The target is a bacterial helix-turn-helix domain-containing protein.

Target sequence: MDNEKSGRWLPLLEYAVCKGMSVSTLRRRIKANKIQYELREGKYFLWDDGSFPLEDSNKVVQDLKEEIADLKTYIQYLENNQN

Starting antibody Fv, with heavy (HC) and light (LC) chains each numbered sequentially: VH: QVQLVQSGAEVKKPGSSVKVSCKASGGSISDLLISWVRQAPGQGLEWMGWIFPKYDATNYAQKFQGRVIITADESSNTAYMELNSLKSEDTAVYYCAKMKLTSDSADDSDDELYFDIWGQGTMVTVSS VL: DIVLTQTPLSLPVSLGDQASISCRSSQSLLDSNGNSYLHWYLQKPGQSPKLLIYKASNRYSGVPDRFSGSGSGTDFTLKISRVEAEDLGVYFCSQNYFPSPATFGAGTKLELK

Backbone model:
């Protein structure tokens, strides 16, 4: 099997579903340029090389820090909009 | 327009297995994210797992992990849910459902993930 | 798992009444875009569920405008402005705040008095 042909481009939400990751985390990694992506007709596509997310303590801590940052952004957005 | 048609009702004994089919039409099963959801008589809905055949991906609810196997056969355009070691508590209507999966990712405006098309349901009765 | 609590569990009505159904989530369903991944389904007797409202407030295609959804984050409401006979059945809220497993409320039975 060719390693190059085993990878594929996935729309953001399909990537999230397949990898068990939150869309917020993926969008944050795209903005930080920490994940391989392309922009096609206004939509993100992510490169799936067939690997699964690592389950180590450093990755878990980093994911939690990213989620906390995303939640803080939500709070600020909601407070600024005064709904 | 995608439609999902399920296999007929089954009566099973405790300890046996059941395999329910879900045939897609109006689209290829390989392009669909298919969930299985069950409903015990007079009760609510319980998600069991999904398959995304395009990516050879499955996910099972922890309650069913080890007892459920969800597969798809692209040549027959059919998804399957097999539930093993049946108990009387598994008596339920079993639904397959297509999930809508759309992302307008670049501007963060419109991510979608919900059940838009349901099969008609398959009654599985487990009794001795 | 995210728990959805519906109230009431039974809602007796007369035709033409207004109806209001609540769904509360054990954790926020709000993403950074302001979307809440809370959906409403109607299951008529002997039928599979049918989608009514997606992402808290969007009516699905073909759903009458007497149905409206509101709420954000953890507290959501489905309203029917004038109940018709075809509206009778069980209403379920559902969440798909991926990657959490999908879960459903226990349902609200809308039935004639």
């Amino acid at each position: 099997m060719d390693n190059e042909k085993s990878g594929r481009w996935l729309p953001l939400l399909e990537y999230a579903v397949c990898k068990g990751m939150s869309v917020s985390t993926l969008r944050r990694r795209i903005k930080a340029n920490k994940i391989q992506y392309e922009l096609r007709e206004g939509k993100y596509f992510l490169w799936d090389d067939g690997s699964f997310p690592l389950e180590d303590s450093n990755k878990v801590v980093q994911d939690l820090k990213e989620e906390i940052a995303d939640l803080k952004t939500y709070i600020q957005y909601l407070e600024n909009n005064q709904n | 327009q995608v439609q999902l048609v399920q296999s007929g009702a089954e009566v099973k004994k405790p300890g046996s297995s059941v395999k329910v089919s879900c045939k897609a039409s109006g689209g290829s099963i390989s392009d669909l994210l298919i969930s299985w959801v069950r409903q015990a008589p007079g009760q609510g809905l319980e998600w069991m797992g999904w398959i995304f055949p395009k990516y050879d991906a499955t996910n099972y609810a922890q309650k069913f992990q080890g007892r459920v196997i969800i597969t798809a056969d692209e040549s027959s355009n059919t998804a399957y849910m097999e539930l093993n070691s049946l108990k009387s508590e598994d008596t339920a209507v079993y639904y397959c459902a297509k999930m809508k999966l759309t992302s307008d990712s670049a501007d963060d405006s419109d991510d979608e993930l919900y059940f838009d098309i349901w099969g008609q349901g398959t009654m599985v009765t487990v009794s001795s | 798992d995210i728990v959805l609590t519906q109230t009431p569990l039974s809602l007796p009505v007369s035709l033409g009444d207004q109806a209001s159904i609540s769904c509360r989530s054990s954790q926020s369903l709000l993403d950074s875009n302001g979307n809440s991944y809370l959906h409403w389904y109607l299951q008529k007797p002997g039928q599979s569920p049918k989608l009514l409202i997606y992402k808290a407030s969007n009516r699905y295609s073909g759903v009458p405008d007497r149905f409206s959804g509101s709420g954000s984050g953890t507290d959501f409401t489905l309203k029917i402005s004038r109940v018709e006979a075809e509206d009778l059945g069980v209403y379920f809220c559902s969440q798909n705040y991926f990657p959490s497993p999908a879960t459903f409320g226990a349902g609200t039975k809308l039935e004639l008095k």

Every structure here, and every gain, loss or lack of change, is computed rather than measured.

Q: The starting design is the first reference. HC Y55 in CDR-H2 lies against target R8, L10, E14 and C18, hydrogen-bonding to E14. HC D104 grazes target R27 and K43, and LC S32 grazes target S24. What do HC Y55M, HC D104Q and LC S32Y do together?

A: They are predicted to impair binding. The mutant cannot be placed reliably on the target, so its contacts offer no explanation.

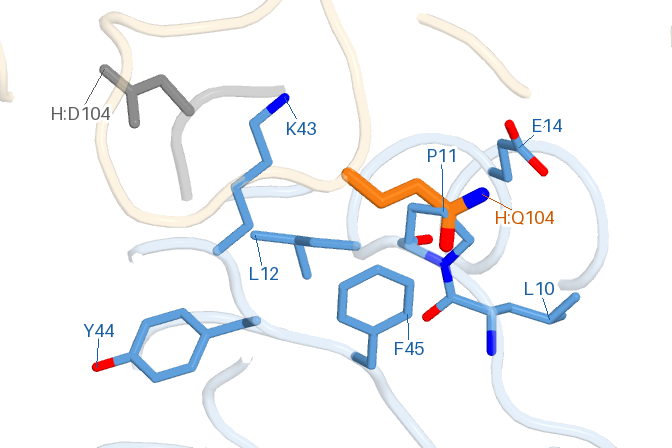
HC D104Q near target K43 and Y44, with the mutant laid onto the reference pose (old side chain gray, new orange, target blue). These views use one predicted model apiece and draw its polar contacts as dashes; the discussion ignores those that don't recur across predictions.

Q: In CDR-H3, HC S103 brushes target K43, and the HC S105 backbone hydrogen-bonds to target R27. What about HC S103D and HC S105Y, with LC S32D near target S24?

A: The set is predicted to be tolerated but is not kept. HC Y105 meets target G42 and K43, and LC D32 forms a salt bridge with target R28. Contacts lost from CDR-L3 may offset these.

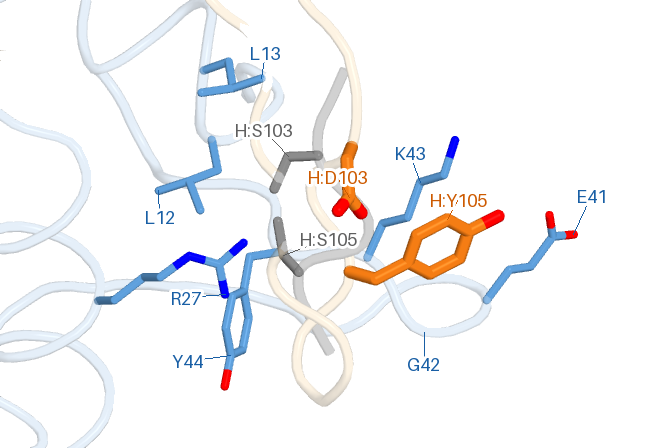
HC S103D and S105Y with target L13, R27, G42 and K43.

Q: HC D104 skims target R27 and K43, while in CDR-L1, LC S32 and N33 skim target S24 and R27 respectively. How do HC D104G, LC S32D and LC N33D fare?

A: They are predicted to improve binding, and the mutant becomes the reference. Neither new aspartate holds a steady contact, but HC S103 gains hydrogen bonds to target L13 and K43. Glycine may let CDR-H3 settle, and the acids may suit the nearby arginines.

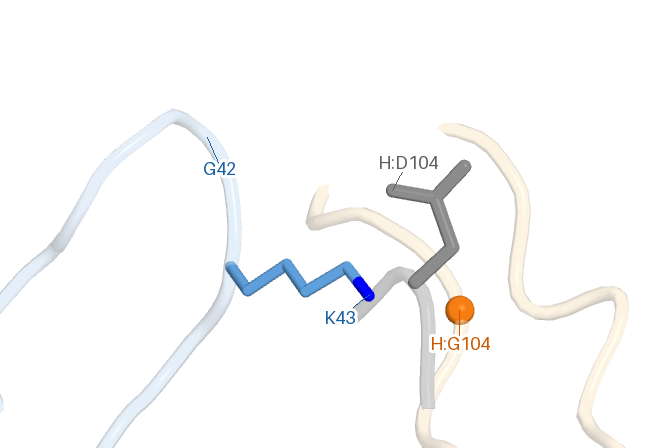
HC D104G beside target G42 and K43.

Q: LC P101 in CDR-L3 has no lasting contact with the target. What follows from LC P101K?

A: This is predicted to be highly advantageous and is carried forward. The lysine makes no steady contact either, but LC D31 meets target S24, LC Y97 meets target S22, and LC D33 pairs with target K31. Removing proline's backbone constraint may reposition the light-chain loops.

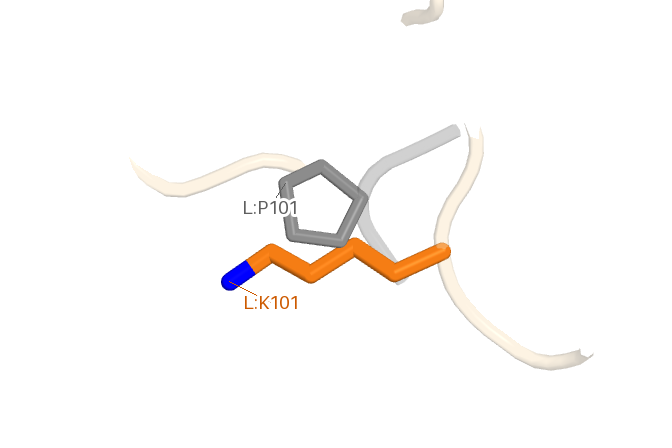
LC P101K, with the old binder laid onto the new pose and no target residue close enough to draw.

Q: HC S103 hydrogen-bonds to target L13 and K43, while HC G104 and S105 lightly touch target R27 and K43. What comes of HC S103D, G104D and S105Y?

A: They are predicted to be harmless, and the reference stands. HC D103 adds a hydrogen bond to the target L12 backbone, and HC Y105 rests on target G42 and K43. Lost contacts with target L13, S24 and R27 may cancel the gains.

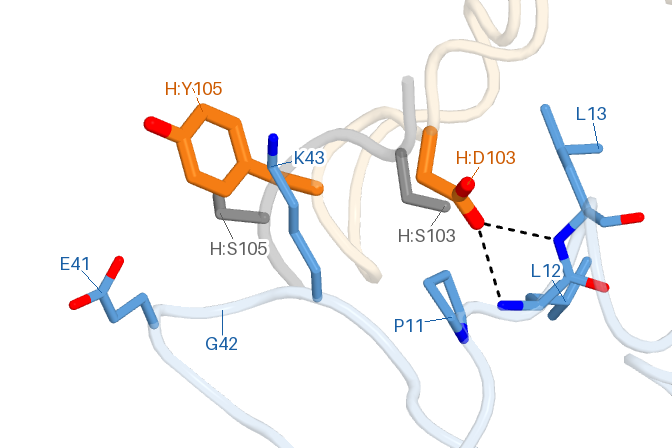
HC S103D and S105Y with target L12, L13, G42 and K43.

Q: HC L101 covers target L13 and V17. HC A106 touches target Y44 and bonds backbone to backbone with target G42, and LC P99 touches target A16. How do HC L101G, HC A106S and LC P99A compare?

A: The prediction is severe damage. HC S106 keeps alanine's contacts and LC A99 gains some, but HC G101 hardly reaches the target. Uncovering the hydrophobic helix face is a likely cause, though it is not tested alone.

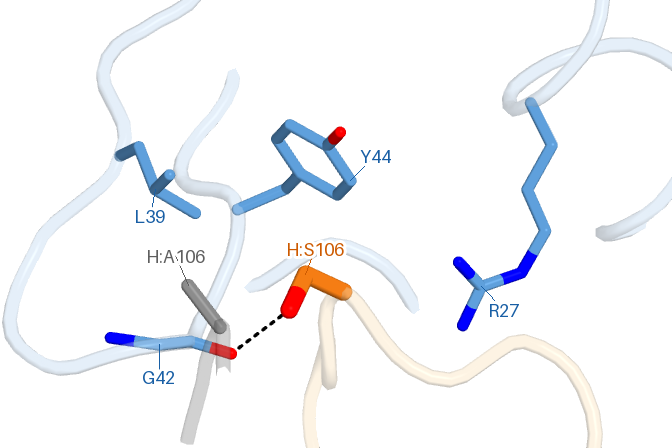
HC A106S with target R27, G42 and Y44.

Q: HC Y55 spans target R8, L10, E14 and C18, HC L101 covers target L13 and V17, and HC S109 touches target R27. What do HC Y55I, L101F and S109Y do?

A: They are predicted to be harmful. HC I55 loses target E14, and HC F101 trades target V17 for E14. HC Y109 hydrogen-bonds to target K31, whose salt bridge with LC D33 disappears. Any of these shifts could contribute.

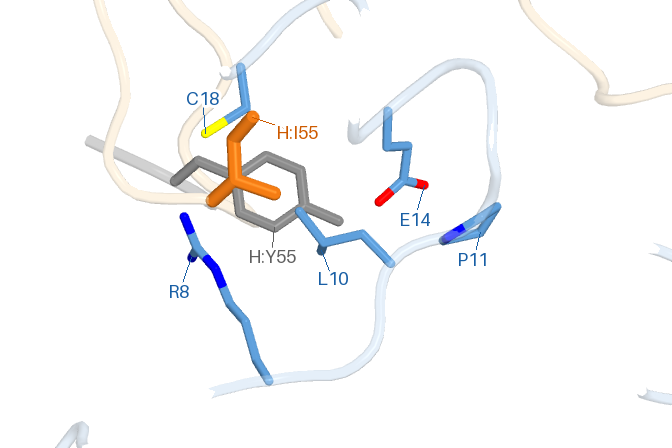
HC Y55I with target R8, L10, E14 and C18.

Q: HC S105 grazes target R27, G42 and K43. What does HC S105Y do alone?

A: It is predicted to be tolerated and is not adopted. The ring lies against target G42 and K43, a probably exposed surface where extra contact earns little.

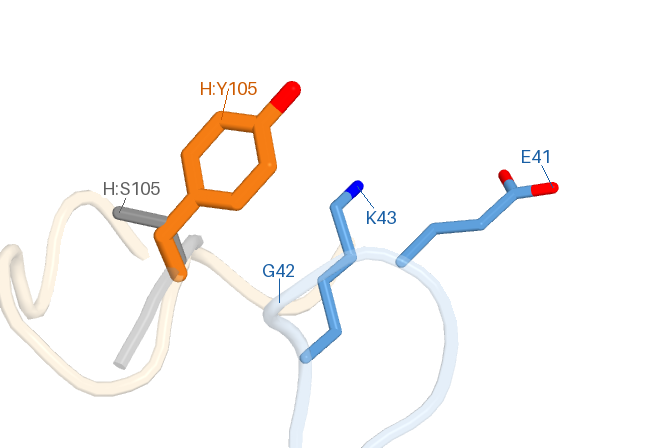
HC S105Y near target G42 and K43, with the old binder laid onto the new pose.

Q: HC D111 touches target L13 and forms a salt bridge with target R27. HC S103 bonds to target L13 and K43, which HC S105 also brushes. What about HC S103D, S105Y and D111L?

A: Binding is predicted to improve, making this the reference. HC L111 gives up the salt bridge and nestles against target L13 and V23, while HC D103 keeps the hydrogen bonds and adds target P11. Since the other two substitutions appeared in neutral mutants, leucine's fit to a nonpolar patch is the likeliest explanation.

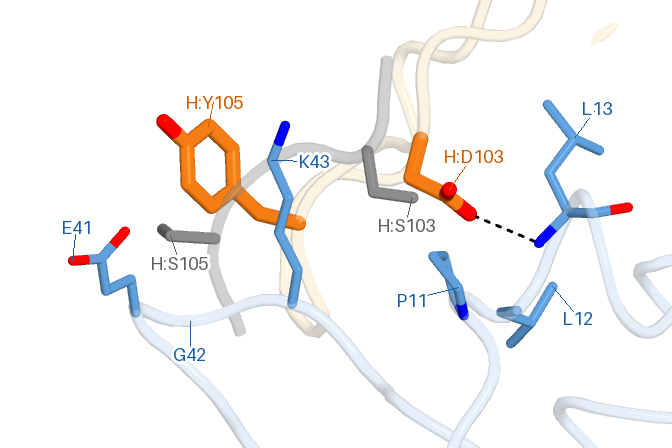
HC S103D and S105Y with target P11, L13, G42 and K43.

Q: HC Y105 rests on target G42 and K43. What happens with the reversion HC Y105S?

A: It is predicted to be harmless, and tyrosine stays. The serine's backbone hydrogen-bonds to target R27, and the ring appears dispensable.

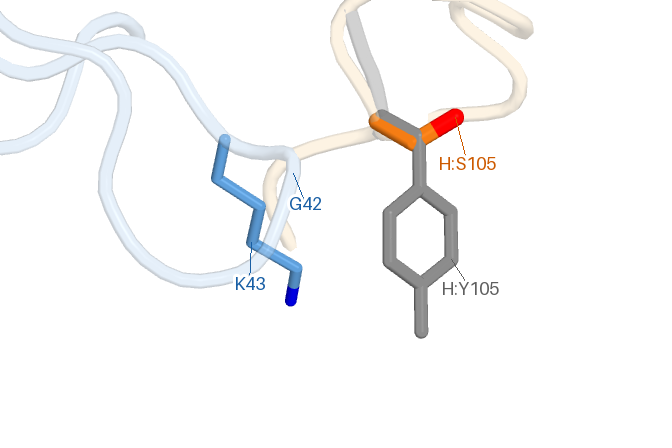
HC Y105S near target G42 and K43, with the old binder laid onto the new pose.

Q: HC Y55 hydrogen-bonds to target E14, and HC G104 skims target K43. LC D32 now bonds to target S24 and pairs with target R28. How do HC Y55D, HC G104N and LC D32L fare?

A: They are predicted to impair binding greatly. HC D55 pairs with target R8 but leaves L10 and sits near the like-charged E14. The light chain loses its salt bridges to target R27 and R28. Poorer charge matching in both places may be responsible.

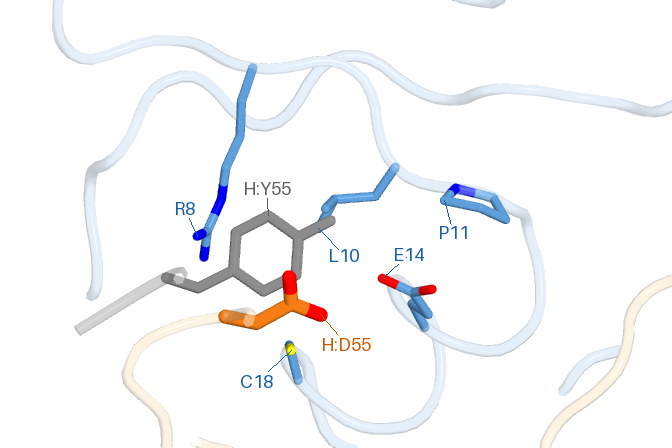
HC Y55D with target R8, L10 and E14.

Q: What does HC Y105R do in place of the ring lying against target G42 and K43?

A: This is predicted to be tolerated and is not retained. Arginine hydrogen-bonds to the target E41 backbone. Small, aromatic and charged residues fare alike here, suggesting a permissive position.

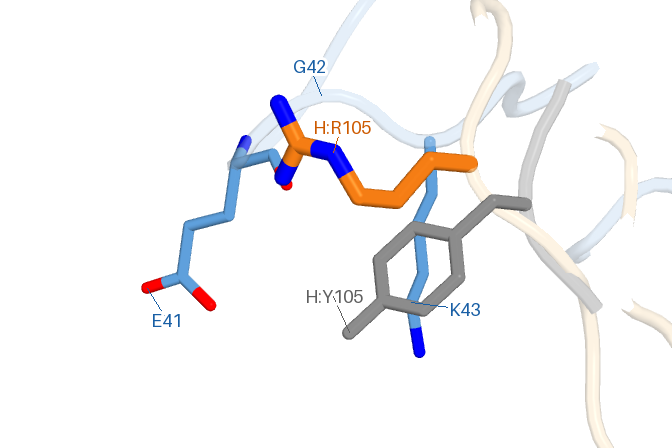
HC Y105R with target E41, G42 and K43.

Q: Target E14 touches HC F52, forms a salt bridge with HC K54 and hydrogen-bonds to HC Y55. What follows from HC F52L, K54R and Y55L?

A: Together they are predicted to be harmless, leaving the reference unchanged. HC L52 and R54 preserve their predecessors' contacts, and HC L55 still covers target R8, L10 and E14. The tyrosine's hydrogen bond seems unnecessary in this setting.

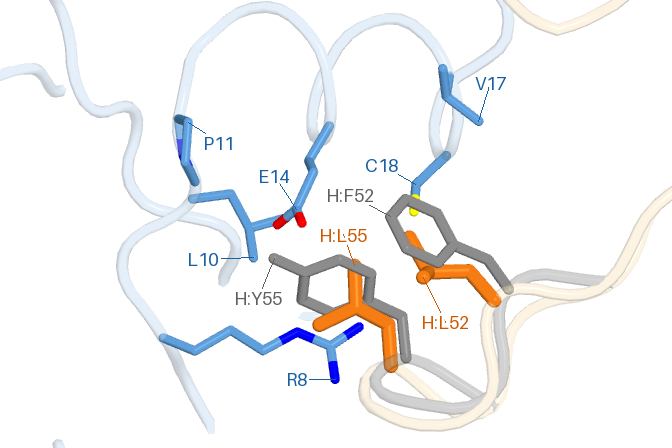
HC F52L and Y55L with target R8, L10 and E14.

Q: LC Y37 in CDR-L1 only brushes target V23. What does LC Y37G do?

A: It is predicted to be very harmful. Glycine makes no steady contact, and HC L101, HC D103 and LC D32 lose contacts with target V17, K43 and S24 respectively. The ring probably supports the loops of both chains.

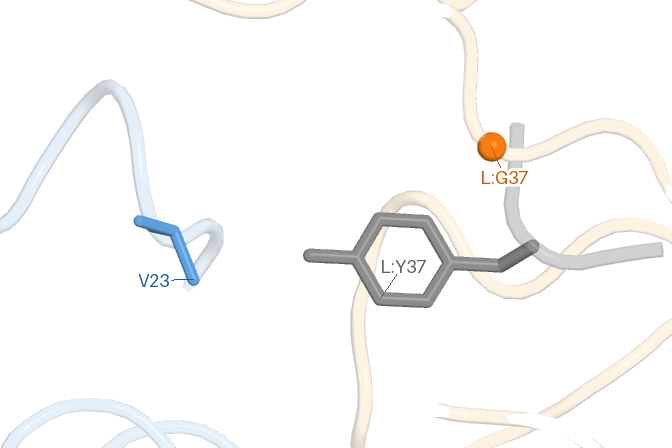
LC Y37G near target V23.

Q: HC A106 touches target Y44 and bonds through its backbone to target R27 and G42. HC L113 has no steady contact, and LC D31 grazes target V23 and S24. What comes of HC A106Y, HC L113G and LC D31G?

A: They are predicted to be severely damaging. HC Y106 touches target K43 but loses alanine's contacts, and HC D103 slips off target L13. The ring may be too bulky, or the glycines may loosen the loops.

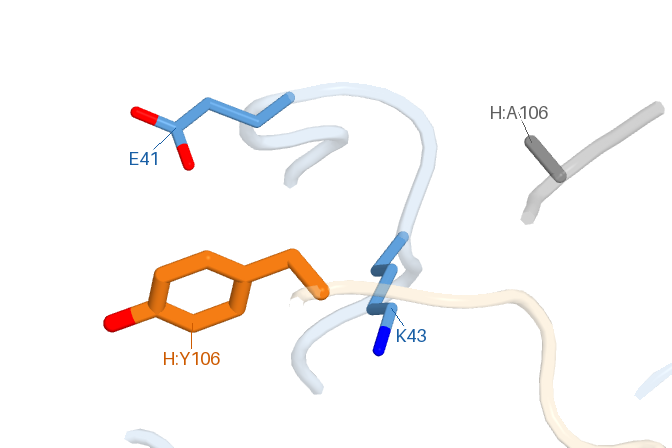
HC A106Y near target E41 and K43, with the old binder laid onto the new pose.

The best design overall, predicted to bind far better than the start, carries HC S103D, D104G, S105Y and D111L with LC S32D, N33D and P101K: VH: QVQLVQSGAEVKKPGSSVKVSCKASGGSISDLLISWVRQAPGQGLEWMGWIFPKYDATNYAQKFQGRVIITADESSNTAYMELNSLKSEDTAVYYCAKMKLTDGYADDSDLELYFDIWGQGTMVTVSS VL: DIVLTQTPLSLPVSLGDQASISCRSSQSLLDDDGNSYLHWYLQKPGQSPKLLIYKASNRYSGVPDRFSGSGSGTDFTLKISRVEAEDLGVYFCSQNYFPSKATFGAGTKLELK

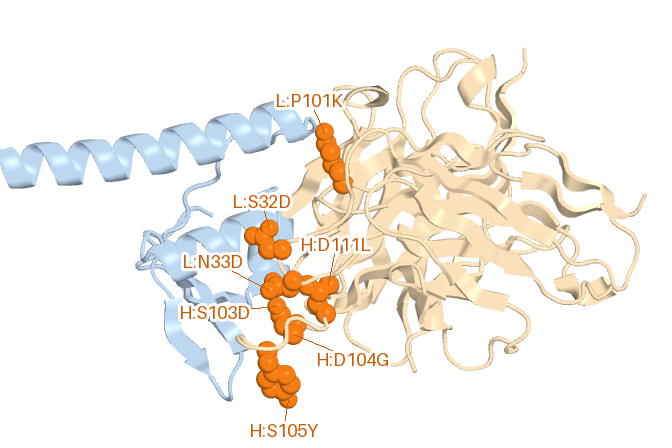
The final complex, with the target pale blue, the binder pale orange and side chains that differ from the start as orange spheres.

The predictions favor nonpolar cover for target L13, V17 and V23, supplied by leucines at HC 101 and 111 and by HC W50. Around target L10 and E14, they favor tyrosine or leucine at HC 55 beside a basic HC 54. Acids at LC 32 and 33 complement target R28 and R27. A small HC 106 and serine or aspartate at HC 103 maintain hydrogen bonds to the target's G42 and K43 turn, while HC 105 can vary.

Support behind the interface also appears to matter: lysine is favored over proline at LC 101, and the LC Y37 ring should stay. On the weaker evidence of combined substitutions, avoid an acid at HC 55, glycine at HC 101, a bulky HC 106 and loss of the LC 32 charge.